# Nanobody design against an ABM domain-containing protein from Vibrionaceae

Target sequence: MLSVVAFITPKSEFYAECKQKAEGILTATRGEAGCLRFELYENKAKDQLILVENWVDQAALDEHYSQPYITPIFEFYKTALTQEPQIHKMINVEG

Starting nanobody, numbered sequentially along the chain: QVQLQESGGGLVQPGGSLRLSCAASGTNFSRFYQGWYRQAPGKERELVASIILPELEFYAESVEGRFTISRDNVKNTLYLQMNSLKPEDTAMYYCRDNLNDSWGQGTQVTVSS

Predicted complex (target, then binder):
């Protein structure tokens, strides 16, 4: 299982559009065979979008990034973000 | 495990061009989210360019318009095209598989008249 968190920081004038585009892929992404979790959050200030994801393996995540519905979002994000997305692979820390 | 090997560095005159390559091999190599970083003597390592997909690339302000990052997923190779090189671009250049936090050994770029 691959666990991923992604932080997306839109320019203020594009925040609503960045959020809407991310919302628009939730159903399709969750329908991918290798997707175990795909949840979109925003922080309290509503200036950052956060995706929490679980995938069966690396191949499943690679397949997600190859989906045709991903390309238009990233074309928009190319000009709409203040910085590169921060994408982290995570390891569970058991208590 | 991913293994990264940079090449294409060297000595070049100001205004010149170089193309750096980073060949990736091994298991679990990510086909997205890689970057080029550089470190000049006495300075911290800094981001030069990163790419998630061809549609989403980021550049340090100091190199924007002069450098272009690209990736060939068939060859598992990351590239950095460096044009209009300046003496301040002199550094050791490293490729990174950002998702897996894996680094290459670096290739030296020296811009000097």
């Amino acid at each position: 299982m691959l666990s991923v968190v992604a932080f997306i920081t839109p320019k203020s004038e594009f925040y609503a559009e960045c959020k809407q585009k991310a919302e628009g892929i939730l159903t399709a992404t969750r329908g991918e065979a290798g997707c175990l979790r795909f949840e979109l959050y925003e922080n309290k200030a509503k200036d950052q979008l956060i995706l929490v994801e679980n995938w069966v393996d690396q191949a499943a995540l690679d397949e997600h990034y190859s989906q045709p519905y991903i390309t238009p979002i990233f074309e928009f994000y190319k000009t709409a973000l203040t910085q590169e997305p921060q994408i982290h692979k995570m390891i569970n820390v058991e208590g | 495990q991913v293994q990264l090997q940079e090449s294409g560095g060297g000595l070049v005159q100001p205004g010149g061009s170089l193309r750096l390559s980073c060949a990736a091999s091994g298991t679990n190599f990510s086909r997205f989210y890689q970057g080029w970083y550089r470190q000049a003597p006495g300075k911290e390592r800094e981001l030069v360019a990163s790419i998630i997909l061809p549609e989403l690339e980021f550049y340090a302000e100091s190199v924007e318009g002069r450098f272009t990052i690209s990736r060939d997923n068939v060859k598992n190779t990351l590239y950095l095209q460096m044009n209009s090189l300046k003496p301040e671009d002199t550094a050791m250049y490293y490729c990174r598989d950002n998702l897996n936090d894996s680094w290459g050994q670096g290739t030296q770029v020296t811009v000097s008249s």

All structures and binding outcomes here were computed, and none was measured in an experiment.

## Candidate 1

E55I/L99I was predicted to help binding. The starting binder had no reliable placement on the target, whereas this one settled into position. In CDR2, I55 lay against the target's helical F74, E75 and K78, and in CDR3, I99 met the strand residues I87 and K89. Isoleucine plausibly suited the ring of F74 better than glutamate, which E75 might also have repelled, although neither change was tested alone. The pair became the current lead.

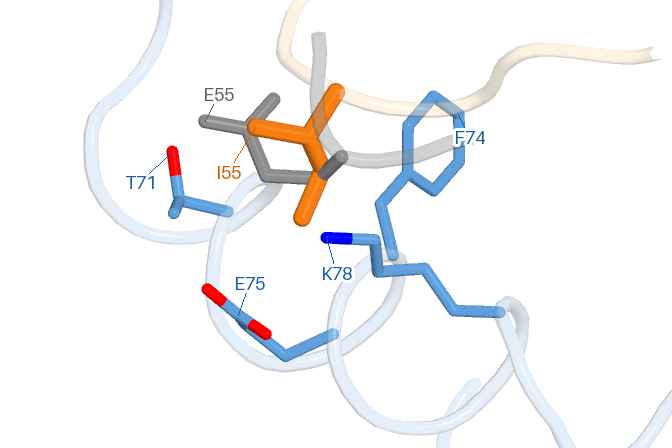
E55I beside target T71, F74, E75 and K78, with the old side chain gray, the new one orange and target residues blue. Dashes in these pictures mark polar contacts in a single prediction; the text counts only contacts that most of the models share.

## Candidate 2

For F32P/N100D, the predicted binding outlook was negative. In the current lead, F32 of CDR1 rested against target L61, D62 and Y65, and N100 of CDR3 hydrogen-bonded to target K89. The variant could not be placed with confidence. Losing the aromatic ring may have left that helical patch uncovered, though the aspartate could also have contributed.

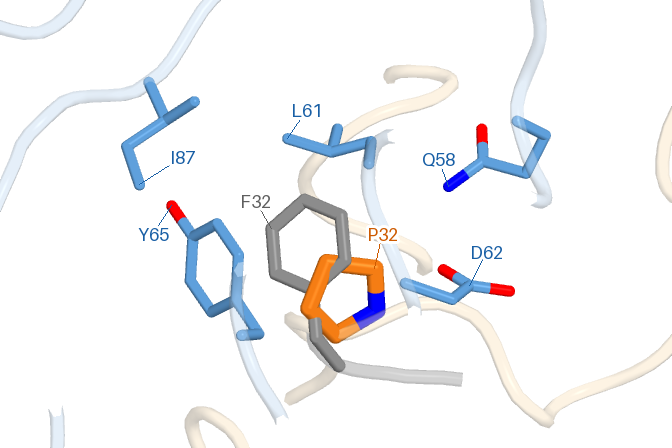
F32P with target Q58, L61, D62, Y65 and I87.

## Candidate 3

Applied to the current lead, F29H/I52L was predicted to be roughly neutral for binding. H29 in CDR1 only grazed target Q58 and D62, as phenylalanine had. L52 in CDR2 kept isoleucine's contacts with target Y65, F74 and P85 and added I87, while binder P54 reached target I70. The extra contacts brought no clear advantage, so the lead stayed.

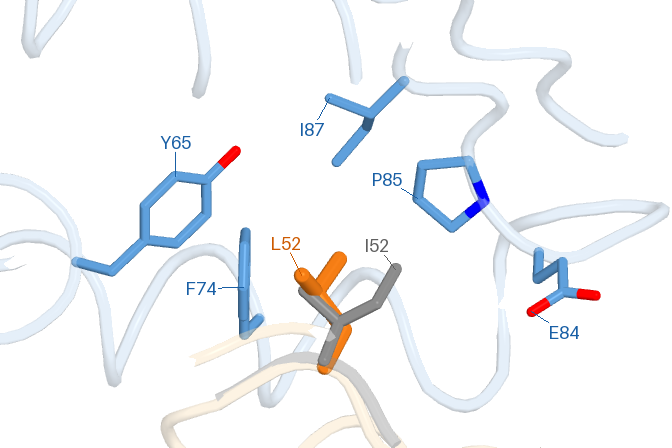
I52L among target Y65, F74, E84, P85 and I87.

## Candidate 4

With F29Y/I52V installed, the nanobody was expected to be an inferior binder. Its position on the target became uncertain. F29 had been peripheral, but I52 had nestled among target Y65, F74 and P85. Valine, one carbon smaller, may have underfilled that hydrophobic site, although an effect of the tyrosine could not be excluded.

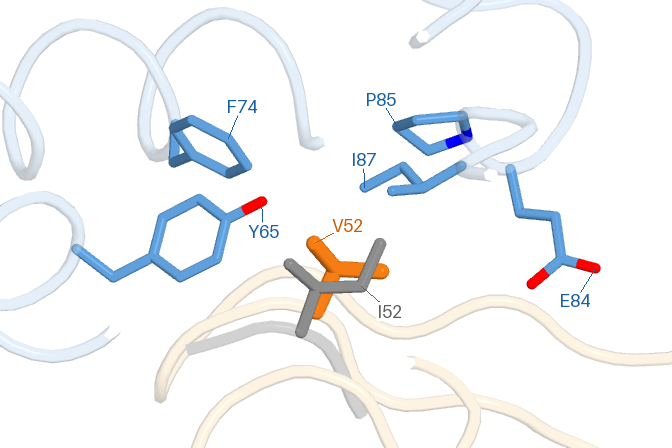
I52V with target Y65, F74, E84, P85 and I87.

## Candidate 5

L56P/N100L greatly weakened predicted binding. L56 of CDR2 had covered target F74, Y77, K78 and P85, and the variant had no dependable binding mode. Proline has less reach than leucine and constrains the backbone, while leucine at 100 cannot form asparagine's side-chain hydrogen bond to target K89. Either loss could have mattered.

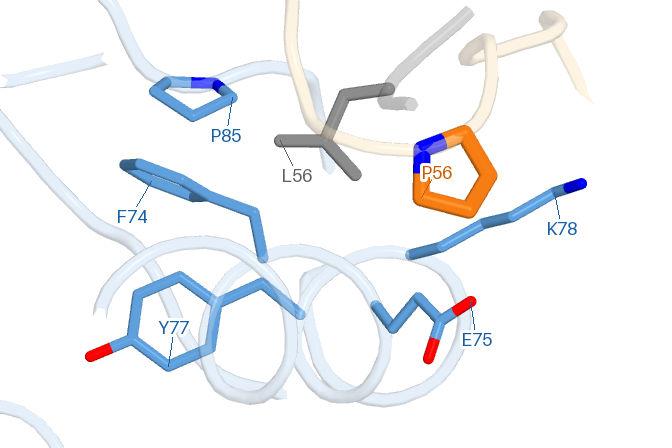
L56P near target F74, E75, Y77, K78 and P85.

## Candidate 6

When edited by I52L/L53I, the binder was predicted to hold the target less strongly. I52 had sat against target Y65, F74 and P85, with its CDR2 neighbor L53 just brushing Y65 and F74. After the swap, no convincing complex emerged. Hydrophobicity was conserved, and I52L had been tolerated in candidate 3, so moving the side-chain branch points may have disturbed the loop's shape.

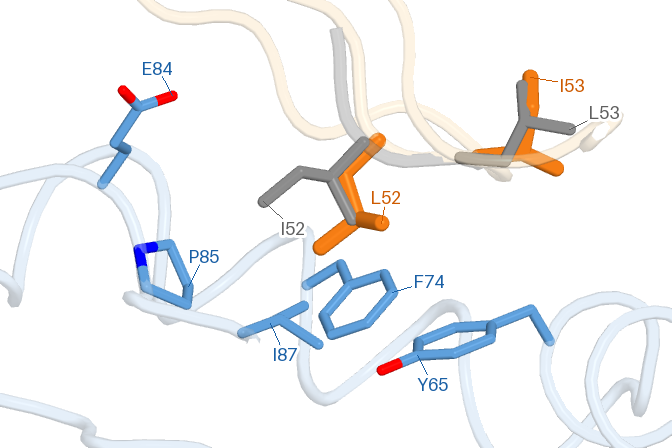
I52L/L53I with target Y65, F74, E84, P85 and I87.

## Candidate 7

R31Y/N100Y seemed to hurt predicted binding severely. R31 of CDR1 had lightly touched target D62, N100 had bonded to target K89, and the variant lacked a trustworthy orientation. The changes removed a positive charge near an aspartate and replaced a compact amide with a bulky ring, both plausible costs at these polar sites.

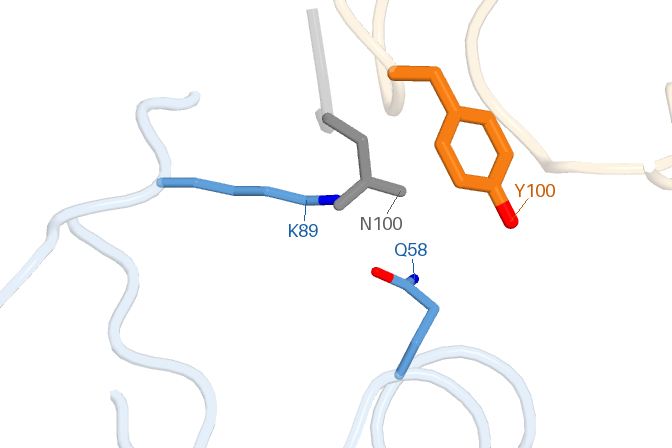
N100Y beside target Q58 and K89.

## Candidate 8

The computed binding outlook for S30I/L53F was unfavorable. S30 of CDR1 had skimmed target Q58 and D62, and L53 had skimmed target Y65 and F74. With larger hydrophobic residues at both positions, the binder lost its well-defined placement. Such faint original contacts did little to explain the result.

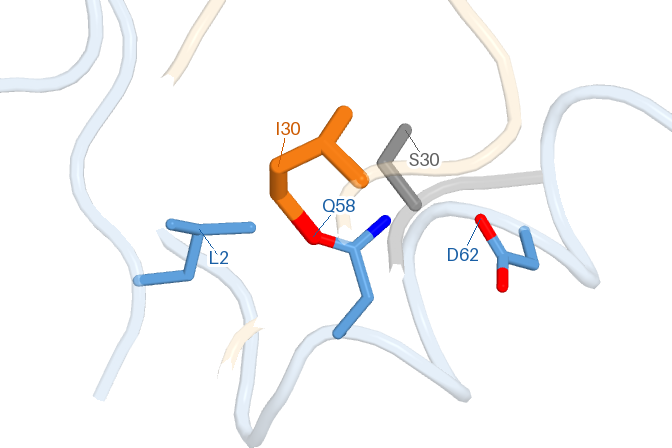
S30I near target L2, Q58 and D62.

## Candidate 9

S30P/F58M was predicted to be detrimental to binding. The binder's F58, in CDR2, had lain along the target loop of Q83, E84 and P85, and the variant could not be positioned reliably. An aromatic ring offers proline a flat surface that flexible methionine may have failed to reproduce. The share due to S30P, at the edge of the interface, was unresolved.

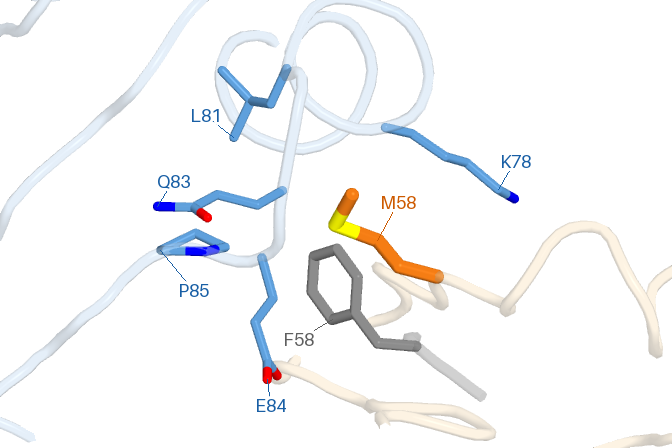
F58M with target K78, L81, Q83, E84 and P85.

## Candidate 10

Carrying F58K/N100H, the nanobody was expected to be a far poorer binder. No credible complex was found. Lysine might have paired with target E84, but it sacrificed the ring that lay against P85, while histidine altered the hydrogen-bonding partner of target K89. Together with candidate 9, this suggested a preference for an aromatic residue at binder position 58.

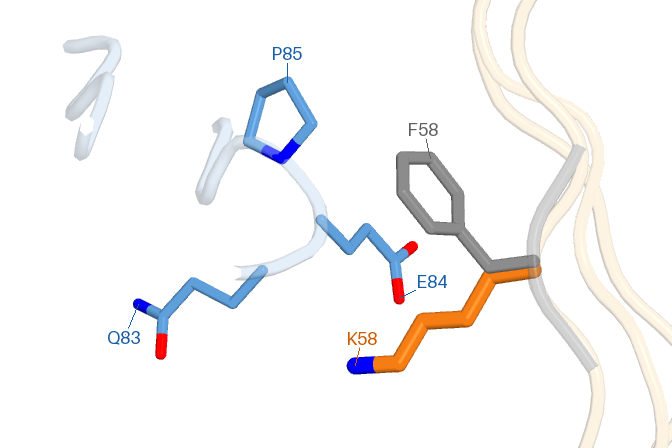
F58K with target Q83, E84 and P85, the variant laid onto the earlier design's pose.

## Candidate 11

S30R/I99M weakened predicted binding. S30 had made only glancing contact with target Q58 and D62, whereas I99 had leaned on target I87 and K89. The variant's placement was doubtful, despite the chance of an arginine pairing with D62. Compact, rigid isoleucine may have fitted the strand better than methionine, though the changes were not separated.

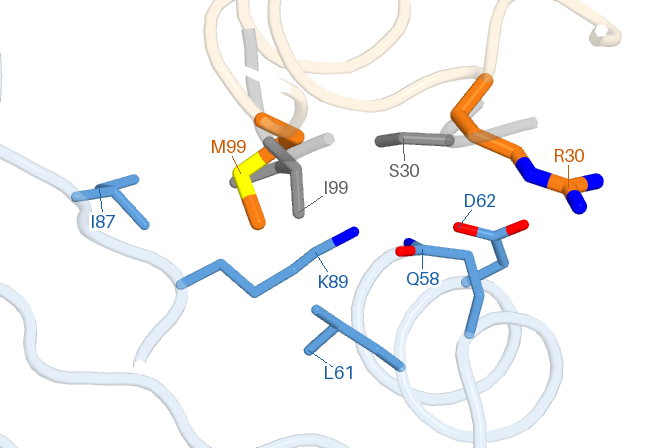
S30R/I99M with target Q58, L61, D62, I87 and K89.

## Candidate 12

With F29H/S30P, the binder was predicted to grip the target much more strongly. H29 now rested against target A59 and D62, while P30 only brushed D62. Their neighbors gained too: R31 met target Q58, and F32 added a backbone hydrogen bond to D62 and contact with I87.

Proline may have stiffened CDR1 in a useful shape, with histidine suiting the acidic surroundings better than phenylalanine. Neither change had brought a gain with its earlier partner, in candidates 3 and 9, so they may have cooperated. This variant became the current lead, retaining E55I/L99I.

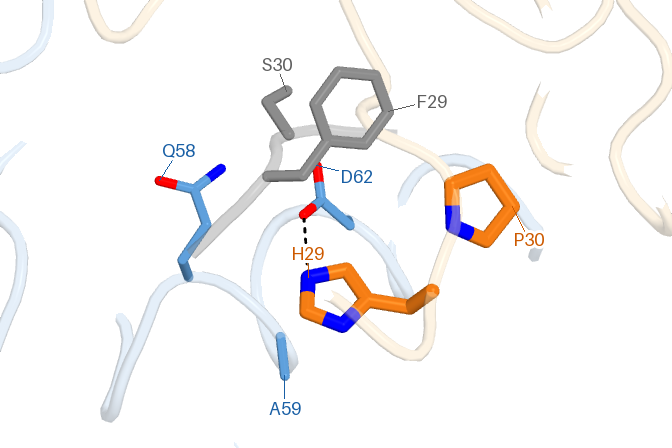
F29H/S30P with target Q58, A59 and D62, the old binder laid onto the new pose.

## Candidate 13

L53A/N100D appeared to do great harm to predicted binding. A53 grazed target Y65 and F74, as leucine had. N100 in the current lead hydrogen-bonded to both target Q58 and K89, whereas D100 kept only K89, through a salt bridge. The new contacts of R31 and F32 also vanished. The charge pair evidently did not make up for the wider losses.

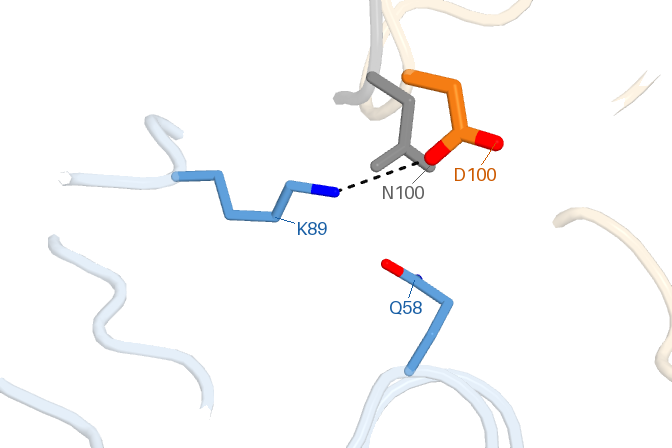
N100D beside target Q58 and K89.

## Candidate 14

For F32P/N98K, the modelled binding outlook was strongly negative. F32 had engaged target L61, D62, Y65 and I87, but P32 retained only Y65, lacking both the ring and a backbone NH. R31 also lost target Q58, and I99 lost target H88.

There were gains: CDR3 position 98, previously without a steady contact, formed a salt bridge to target E84, binder Y33 hydrogen-bonded to the P85 backbone, and binder F58 reached Q83. These apparently could not replace the interactions of F32.

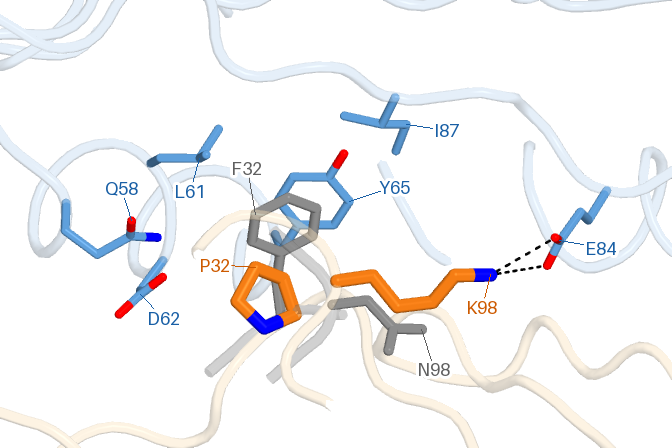
F32P/N98K with target Q58, L61, D62, Y65, E84 and I87.

## Candidate 15

Applied to the current lead, N28T/I52L was predicted to be detrimental to binding. Position 28 in CDR1 made no lasting target contact with either residue. L52 kept target F74 and P85 but traded Y65 for I87. Meanwhile, R31 lost target Q58, and F32 lost I87 and its backbone bond to D62. Leucine may have competed with F32 for I87, although an indirect effect of T28 remained possible.

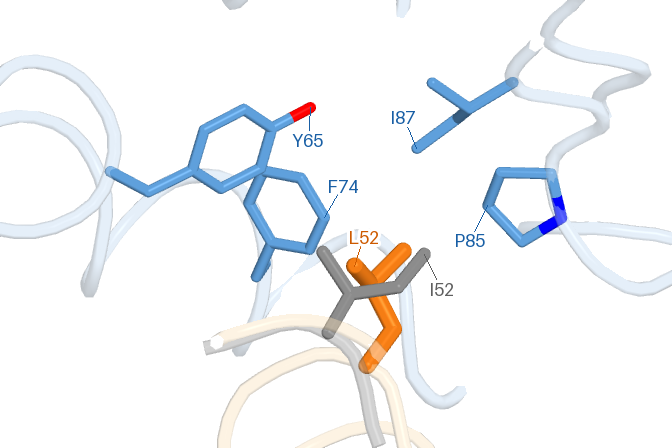
I52L with target Y65, F74, P85 and I87.

## Candidate 16

With I52L/L53A installed, the nanobody was expected to be a weaker binder. L52 kept target Y65, F74 and P85 and added I87, while A53 remained marginal. R31 and F32 lost the same contacts as in candidates 13 and 15. Because that loss accompanied different changes, the CDR1 arrangement was probably easy to disturb, and I52L alone could not be blamed.

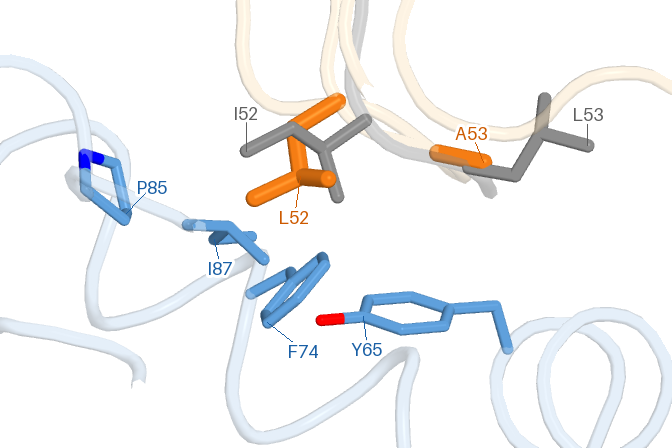
I52L/L53A among target Y65, F74, P85 and I87.

## The final design and what the target favors

Candidate 12 was the best overall, carrying F29H/S30P/E55I/L99I. Its predicted binding was far better than that of the starting nanobody, and its interface was modelled with moderate confidence.

Final sequence: QVQLQESGGGLVQPGGSLRLSCAASGTNHPRFYQGWYRQAPGKERELVASIILPILEFYAESVEGRFTISRDNVKNTLYLQMNSLKPEDTAMYYCRDNINDSWGQGTQVTVSS

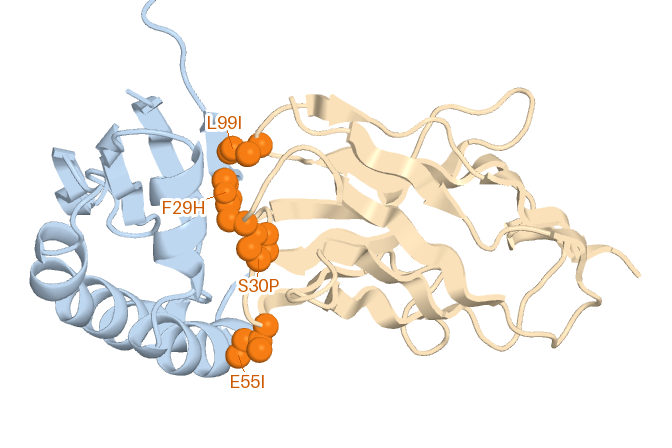
The final complex, with the target pale blue, the binder pale orange and side chains that differ from the start as orange spheres.

The predictions favored a hydrophobic CDR2 over the target's Y65, I70, F74, Y77 and P85. Binder I52, P54, I55 and L56 supplied that surface, and the ring of F58 covered target E84 and P85. Binder Y33 and S50 provided hydrogen bonds to E84.

Along the target helix bearing D62, they favored histidine with proline at binder positions 29 and 30, arginine at 31 for a salt bridge to D62, and phenylalanine at 32 with its backbone free to hydrogen-bond. At the strand from I87 to K89, they favored isoleucine at binder position 99 and asparagine at 100, whose neutral amide linked target Q58 and K89.

Because changes came in pairs, individual preferences remained inferences. The predictions argued against proline at binder positions 32 or 56, removing the ring at 58, replacing N100, and reshaping I52 or L53 even conservatively. Added salt bridges and extra contacts were not favored when they came at the expense of the CDR1 interactions.